Researcher: How does an antibody grip a surface crowded with acids, when each carboxylate it buries must give up its water? That is the problem at this site on the bacterial iron donor protein CyaY, where aspartates and glutamates surround a few nonpolar side chains.

The target: MPRGDFADDNAFRQQVATDLRSLLDQLDEVDADELDPMLTPGTLTIRFESGATYVLSQQTPTHELWLSAELQAWHFVHEDGAWVERDTGEPMTELLGTLISKRLGEPVHLQL

The starting Fv: VH: DVQLQESGPSLVKPSQTLSLTCSVTGDSVTNRGWSWIRKFPGNRLEYMGYVRRDGSTLYNPSLKSRISITRDTSKNQYYLDLNSVTTEDTATYYCANKKGRYWGQGTLVTVSA VL: DIVLTQSPATLSVTPGNSVSLSCRASQSIYLNLHWYQQKSHESPRLLIKYVSRLMSGIPSRFRGRGRGTRFRLSINSVETEDFGMYFCQQRLSRHRTFGGGTKLEIK

Predicted structure:
């Protein structure tokens, strides 16, 4: 059984769809041409004008969200109502917000 | 707020190069991506391309052999050059930021012998 | 290129009535669709991002919905200032494309 809050894959997919749309909307509110987010089913892609791309994608077999950014990867599980890095417990929104803030040179705060 | 203003000739002869300037105020030309869009007679819009903050470009594939978008940071301007024009290039030309929030007023360019 | 087909080409309406404009994509673009308005003798104006996110200052009578290949823009109780052209634009591809437009005109 996958780790985390979801009883089945459908509950997982529904939460992912809600959360990725919320992140898209928050990133769209940032007034910076540098930040060019787009959404496809199960995947939020954040395109930077510098050429960098962050990909946050669902992994249904494990009930995880996987982030590819800055030549690194993070894996998040949903526990106690929040997406957290599966080994360190760092909240996904804080980790992602920190990465984006560093690239933009201005603070970006994300919440779910 | 950011303001954009197109300038350039209103009449260009076939086979010549159409050259337009967009003057940017309220922000540095290096802080955003900037695009050119045109509206043909009959109200069809065509995205022509953009220049990124780092100076790299993306062009509409149908225009790729003829188009150049460049910047001049000292004048805070960016430019469209469209080579080898025909009467089918007659359109109203707009400059805009890449995200499409800020637009110039548009300038009609007629290509005619 | 991703082709966007808008219908109808022209829509005549009496102020106070509601309308719905259609945009169809040649392939799924999921939610990566924007709407622009262009009034006579004005520049295009971004109304809605990502199907349903209204830009600041856009009246709540404007509403977007849709997903995948089929999208609609609704205007509840059309006002005289709403007449003009409406264009959808896809942003799934870095090469942006526009629909052919719908002209909203007074009946």

Modeller: All structures and binding outcomes here are computed, not measured. Numbering is sequential along each chain. Antibody residues carry VH or VL, and unlabelled residues are the target's. Each mutant is compared with the parent, the best design so far.

Researcher: Take VL K49N. This framework lysine forms a salt bridge with Asp28 on the helix.

Modeller: The mutant ranks far higher and becomes the parent. VL Asn49 hydrogen-bonds to Asp28, VH Arg101 and VL Arg53 also reach that residue, and VH Tyr102 bonds to Asp31. The shorter, neutral side chain probably lets its neighbours close in.

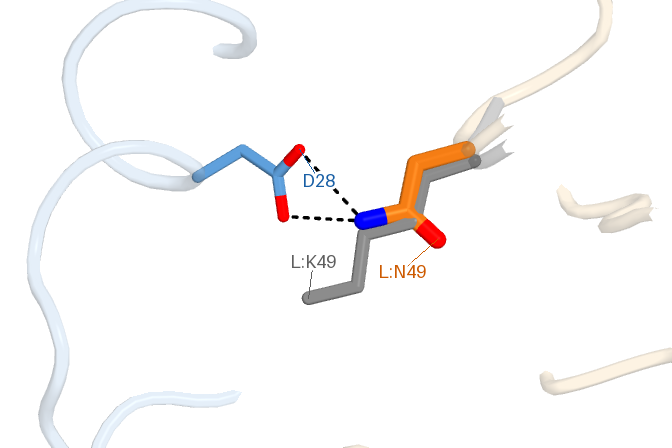
VL K49N beside Asp28, with the old side chain gray, the new one orange and the target blue. Throughout, dashed lines are the polar contacts of just the one model drawn; the text goes by what most predictions agree on, which may be fewer bonds.

Researcher: What about VH R52N + VL N49K + VL L92F? VH Arg52 pairs with Glu49, VL Asn49 bonds to Asp28, and VL Leu92 touches Met38 while its backbone bonds to Arg47.

Modeller: It comes out far behind in the prediction. The Glu49 pairing and Arg47 bond disappear, though VL Phe92 still meets Met38. Restoring the lysine plausibly contributes, given its earlier showing alone.

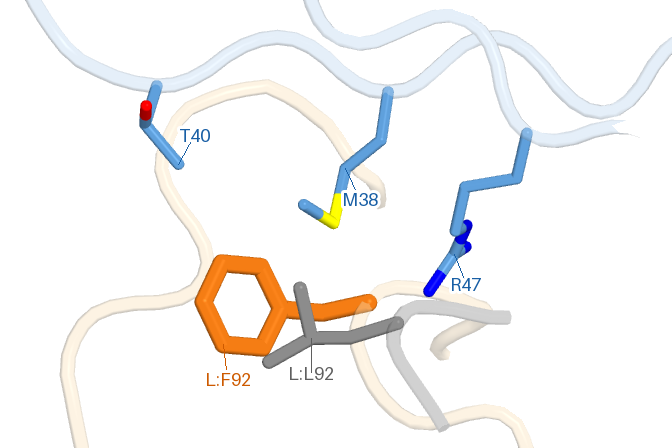
VL L92F with Met38, Thr40 and Arg47.

Researcher: And VH G33T + VH K99S + VL Y30M? VH Gly33 bonds through its backbone to Asp33, VH Lys99 bonds to the backbone of Ala32 and Leu35, and VL Tyr30 covers Thr40 and Pro41.

Modeller: This ranks far lower, with no reliable placement on the target. Serine is probably too short to reach those backbone carbonyls, but any of the substitutions could be responsible.

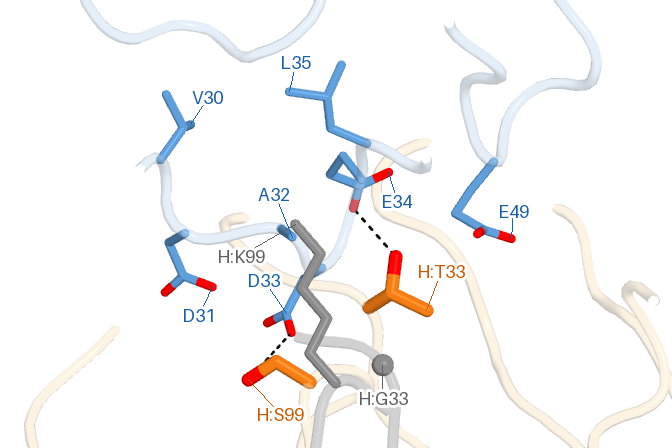
VH K99S + VH G33T near target residues Val30 to Leu35 and Glu49.

Researcher: Consider VL Y30F + VL L31I + VL R94L. The tyrosine lies on Thr40 and Pro41, the leucine on Leu39, and the arginine pairs with Glu49 but sits close to Arg47.

Modeller: The set is predicted to stabilize the complex greatly and is carried forward. VL Phe30 adds Leu39, VL Ile31 adds Arg21, and VL Leu94 rests against Arg47. Fuller nonpolar contact and relief of charge repulsion may both help.

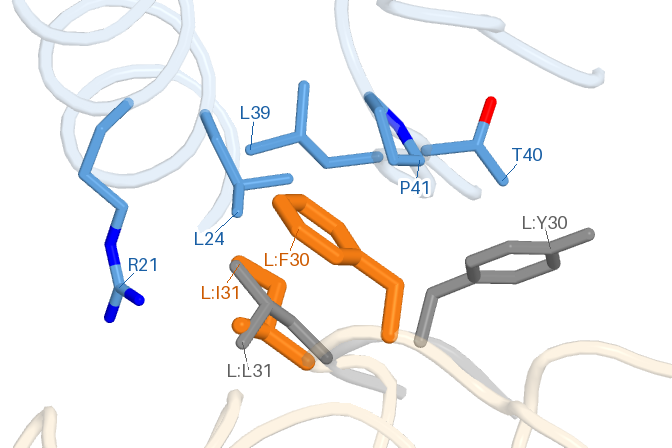
VL Y30F + VL L31I with Arg21, Leu24, Leu39, Thr40 and Pro41.

Researcher: How does VH G33A + VH S56G + VL F30I fare? VH Gly33 bonds to Asp33, VH Ser56 has no lasting contact, and VL Phe30 spans Leu39 to Pro41.

Modeller: It falls far behind in the prediction. VH Ala33 only grazes the target, VL Ile30 misses Leu39, and VL Asn32 loses Met38 and Leu39. Removing the ring may loosen that whole stretch of CDR-L1.

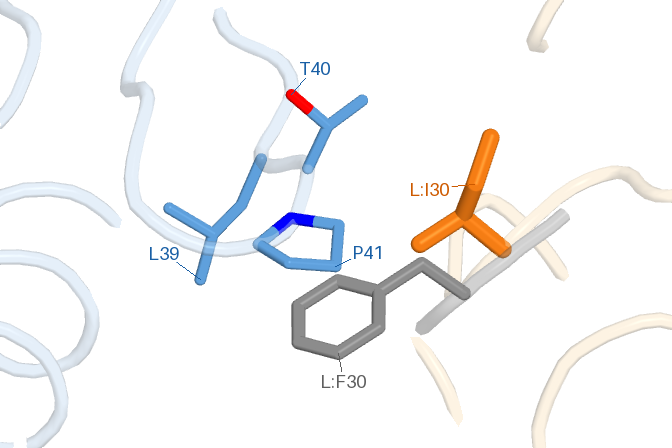
VL F30I with Leu39, Thr40 and Pro41.

Researcher: What of VH R32S + VL F30H + VL I31Q? The arginine pairs with Asp31, and both VL residues touch Leu39.

Modeller: The ranking drops sharply, and no dependable binding arrangement emerges. A charge partner goes while polar groups arrive at a nonpolar patch, and either could be costly.

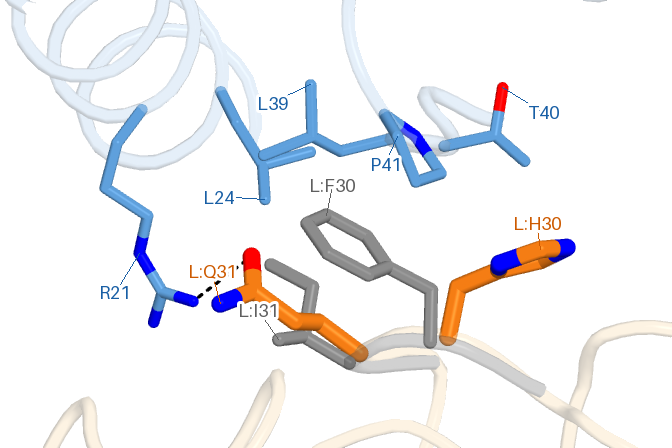
VL F30H + VL I31Q with Arg21, Leu24, Leu39, Thr40 and Pro41.

Researcher: Then VL N32V + VL L92K + VL L94F? VL Asn32 bonds to the Leu39 backbone, VL Leu92 touches Met38, and VL Leu94 touches Arg47.

Modeller: These are predicted to destabilize the complex severely, leaving its geometry uncertain. Valine's side chain cannot hydrogen-bond, and lysine would bring positive charge near Arg47. Both are plausible causes.

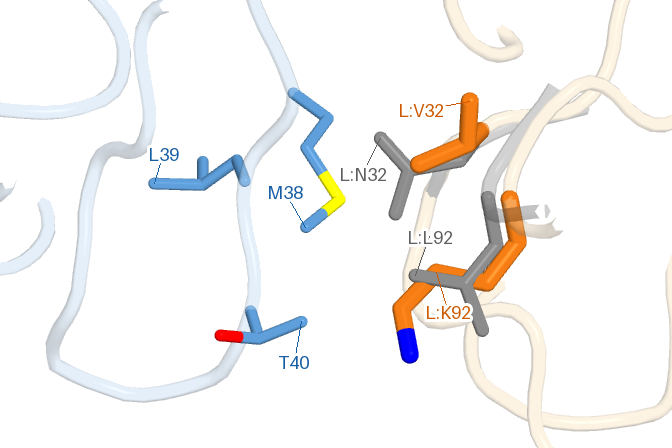
VL L92K + VL N32V overlaid on the parent's pose, with Met38, Leu39 and Thr40.

Researcher: What does VH R53K do alone? This CDR-H2 arginine pairs with Glu34, and its backbone bonds to Glu49.

Modeller: It ranks about level, so the parent stays. Lysine keeps the backbone bond but loses Glu34, suggesting that this salt bridge adds little.

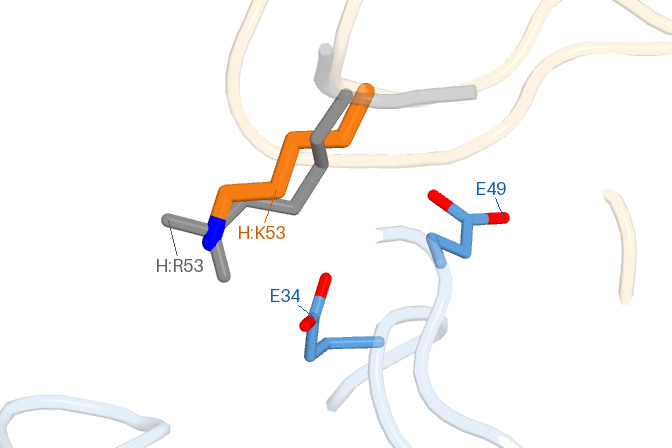
VH R53K with Glu34 and Glu49.

Researcher: And VL R53L? That CDR-L2 arginine lies along Asp25, Asp28 and Glu29, pairing with the last two.

Modeller: This is predicted to destabilize the complex. Leucine still touches Asp25 and Asp28 but offers no countercharge, which these clustered helix acids seem to need.

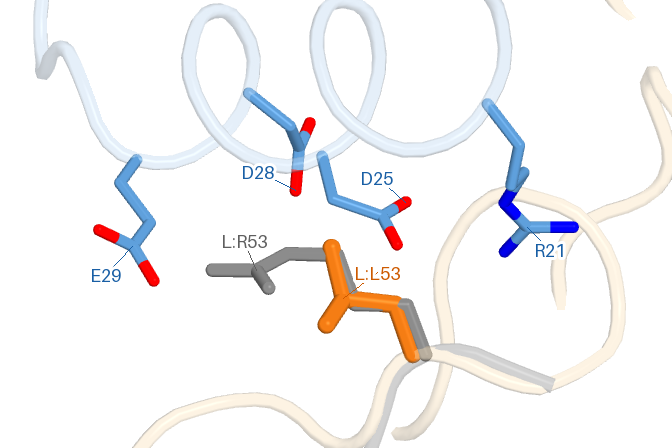
VL R53L with Arg21, Asp25, Asp28 and Glu29.

Researcher: Take VH R52L + VL Y50R + VL R96K. VH Arg52 touches Glu49 and VL Arg96 pairs with Asp36. VL Tyr50 nestles among Leu24, Asp28 and Pro37, bonding to Arg21 and the Pro37 backbone.

Modeller: It ranks much lower and finds no convincing placement. Trading a well-seated ring for a positive charge near Arg21 is one suspect, though it is not isolated.

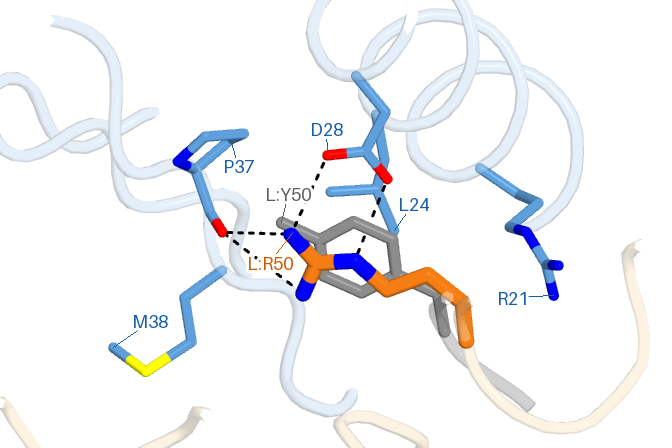
VL Y50R with Arg21, Leu24, Asp28, Pro37 and Met38.

Researcher: What about VH R32L + VH R53K + VH R101I? VH Arg32 and VH Arg101 both pair with Asp31, and VH Arg53 with Glu34.

Modeller: The prediction puts it far behind. Asp31 loses both salt bridges and its bond from VH Tyr102, while VH Lys53 pairs with Glu34. Since the lysine alone makes little difference, abandoning Asp31 is the likelier cause.

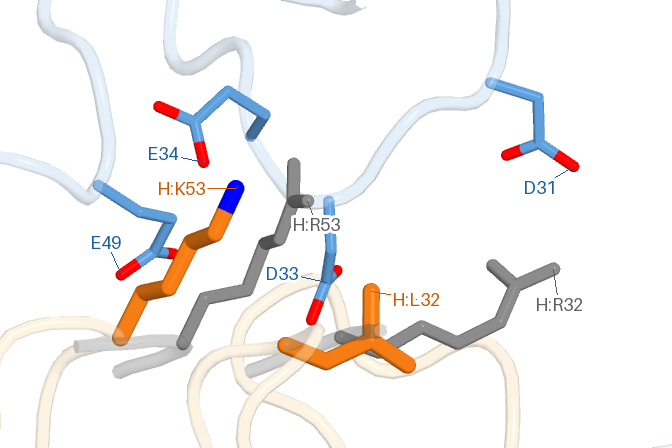
VH R53K + VH R32L with Asp31, Asp33, Glu34 and Glu49.

Researcher: And VL Y50E, replacing the ring that lies against Leu24, Asp28 and Pro37?

Modeller: A large destabilization is predicted. Glutamate loses Pro37 and sits near Asp25 and Asp28, while VL Asn49 lets go of Asp28. Repulsion among the acids probably compounds the loss of the ring.

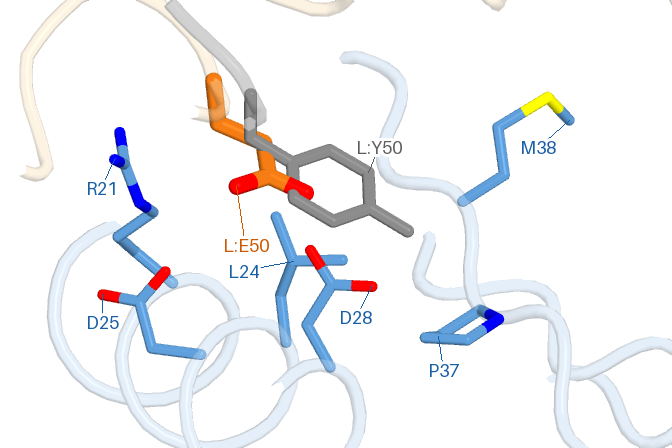
VL Y50E with Arg21, Leu24, Asp25, Asp28, Pro37 and Met38.

Researcher: How about VH K98R + VL F30T + VL Y50H? VH Lys98 pairs with Asp36 and Glu49, VL Phe30 covers Leu39 to Pro41, and VL Tyr50 contacts Leu24, Asp28 and Pro37.

Modeller: This mutant ranks far lower. VH Arg98 keeps both salt bridges, but VL Thr30 loses Pro41, and VL His50 bonds to Asp28 as VL Asn49 and VL Arg53 lose their grip there. The new hydrogen bonds apparently cannot replace the larger rings.

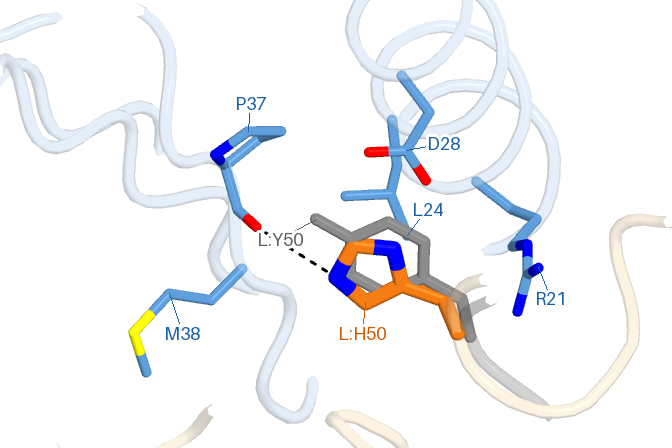
VL Y50H with Arg21, Leu24, Asp28, Pro37 and Met38.

Researcher: Consider VH N97T + VL R53F + VL L94G. VH Asn97 bonds to Asp33, VL Arg53 pairs with the helix acids, and VL Leu94 touches Arg47.

Modeller: It comes out far behind, without a trustworthy predicted pose. Losing the charge at VL position 53 likely contributes, as with leucine there.

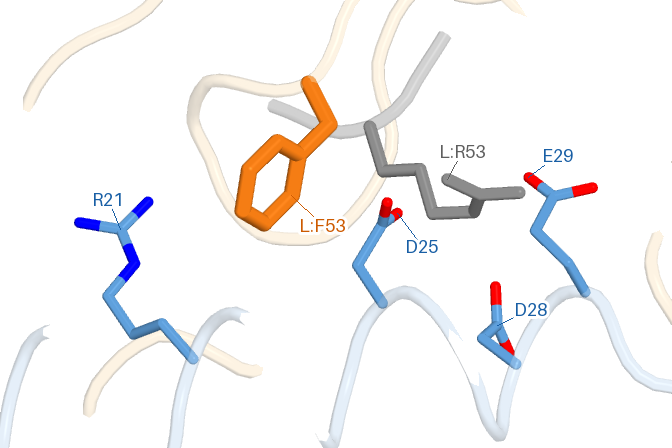
VL R53F with Arg21, Asp25, Asp28 and Glu29.

Researcher: What happens with VH R52I + VL F30I + VL R91L? VH Arg52 touches Glu49, VL Phe30 spans Leu39 to Pro41, and the VL Arg91 backbone bonds to Arg47.

Modeller: They rank lower. VH Ile52 keeps Glu49, but VL Leu91 hardly reaches Arg47. VL Ile30 again misses Leu39 and VL Asn32 again loses Met38, which suggests the ring supports both contacts.

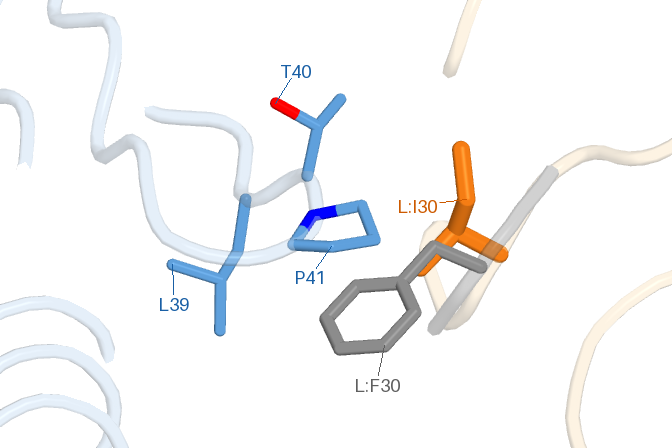
VL F30I beside Leu39, Thr40 and Pro41.

Researcher: And VH R52N + VH S56N + VL I31V? The arginine touches Glu49, the serine nothing steadily, and the isoleucine Arg21 and Leu39.

Modeller: This comes out ahead in the prediction and becomes the parent. VH Asn52 keeps Glu49, VH Asn56 stays clear, and VL Val31 keeps only Leu39. VH Arg32 gains a salt bridge to Asp33, but VH Lys98 loses Asp36 and VH Gly33 its Asp33 bond. The contacts do not clearly explain the gain.

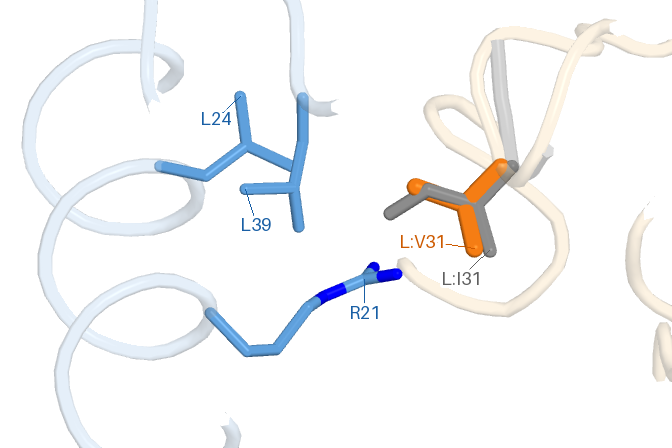
VL I31V with Arg21, Leu24 and Leu39.

Researcher: What about VH G33I + VH K98R + VH Y102F? The glycine now only brushes Asp33 and Glu49, the lysine touches Asp33 and pairs with Glu49, and the tyrosine bonds to Asp31.

Modeller: They are predicted to stabilize the complex and are kept. VH Phe102 gives up Asp31, but VH Ile33 lies against Asp33 and Glu34 and restores the backbone bond. VH Arg98 pairs with Asp36, and VH Arg53 takes over Glu49. A snugger fit around the acidic loop may explain it, though no substitution can be credited alone.

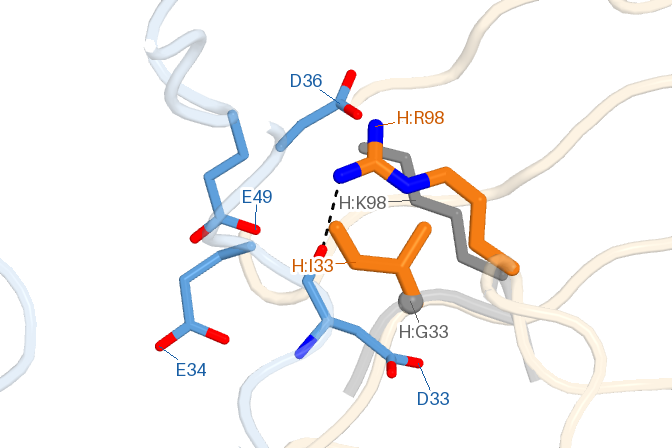
VH K98R + VH G33I with Asp33, Glu34, Asp36 and Glu49.

Researcher: Which design is best overall?

Modeller: That one, which ranks far above the start and has a confidently predicted interface. It carries VH G33I + R52N + S56N + K98R + Y102F and VL Y30F + L31V + K49N + R94L.

Its sequence: VH: DVQLQESGPSLVKPSQTLSLTCSVTGDSVTNRIWSWIRKFPGNRLEYMGYVNRDGNTLYNPSLKSRISITRDTSKNQYYLDLNSVTTEDTATYYCANRKGRFWGQGTLVTVSA VL: DIVLTQSPATLSVTPGNSVSLSCRASQSIFVNLHWYQQKSHESPRLLINYVSRLMSGIPSRFRGRGRGTRFRLSINSVETEDFGMYFCQQRLSLHRTFGGGTKLEIK

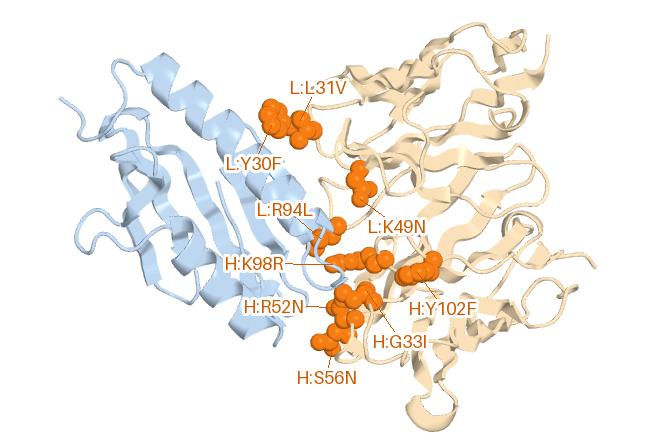
The final complex, with the target pale blue, the binder pale orange and side chains differing from the start as orange spheres.

Researcher: So what does this target want from a binder?

Modeller: The predictions favor well-placed positive charge. Single substitutions support arginine at VL 53 against the helix acids, but neutral asparagine over lysine at VL 49, and tyrosine over glutamate at VL 50.

Evidence elsewhere comes mostly from combined substitutions. It favors VH Arg32, VH Asn97, VH Arg98 and VH Lys99 around the acidic stretch from Asp31 to Asp36, with VH Ile33 alongside and VL Arg96 at Asp36. For Met38 through Pro41, it favors VL Phe30, a small aliphatic residue at VL 31, VL Leu92, and VL Asn32 to bond the backbone. VL Leu94 suits Arg47, and VH 53 accepts arginine or lysine.

The predictions argue against placing an acid beside the helix, leaving Asp31 unpaired, or giving up the rings at VL 30 and VL 50. More tentatively, they discourage extra positive charge beside Arg21 or Arg47.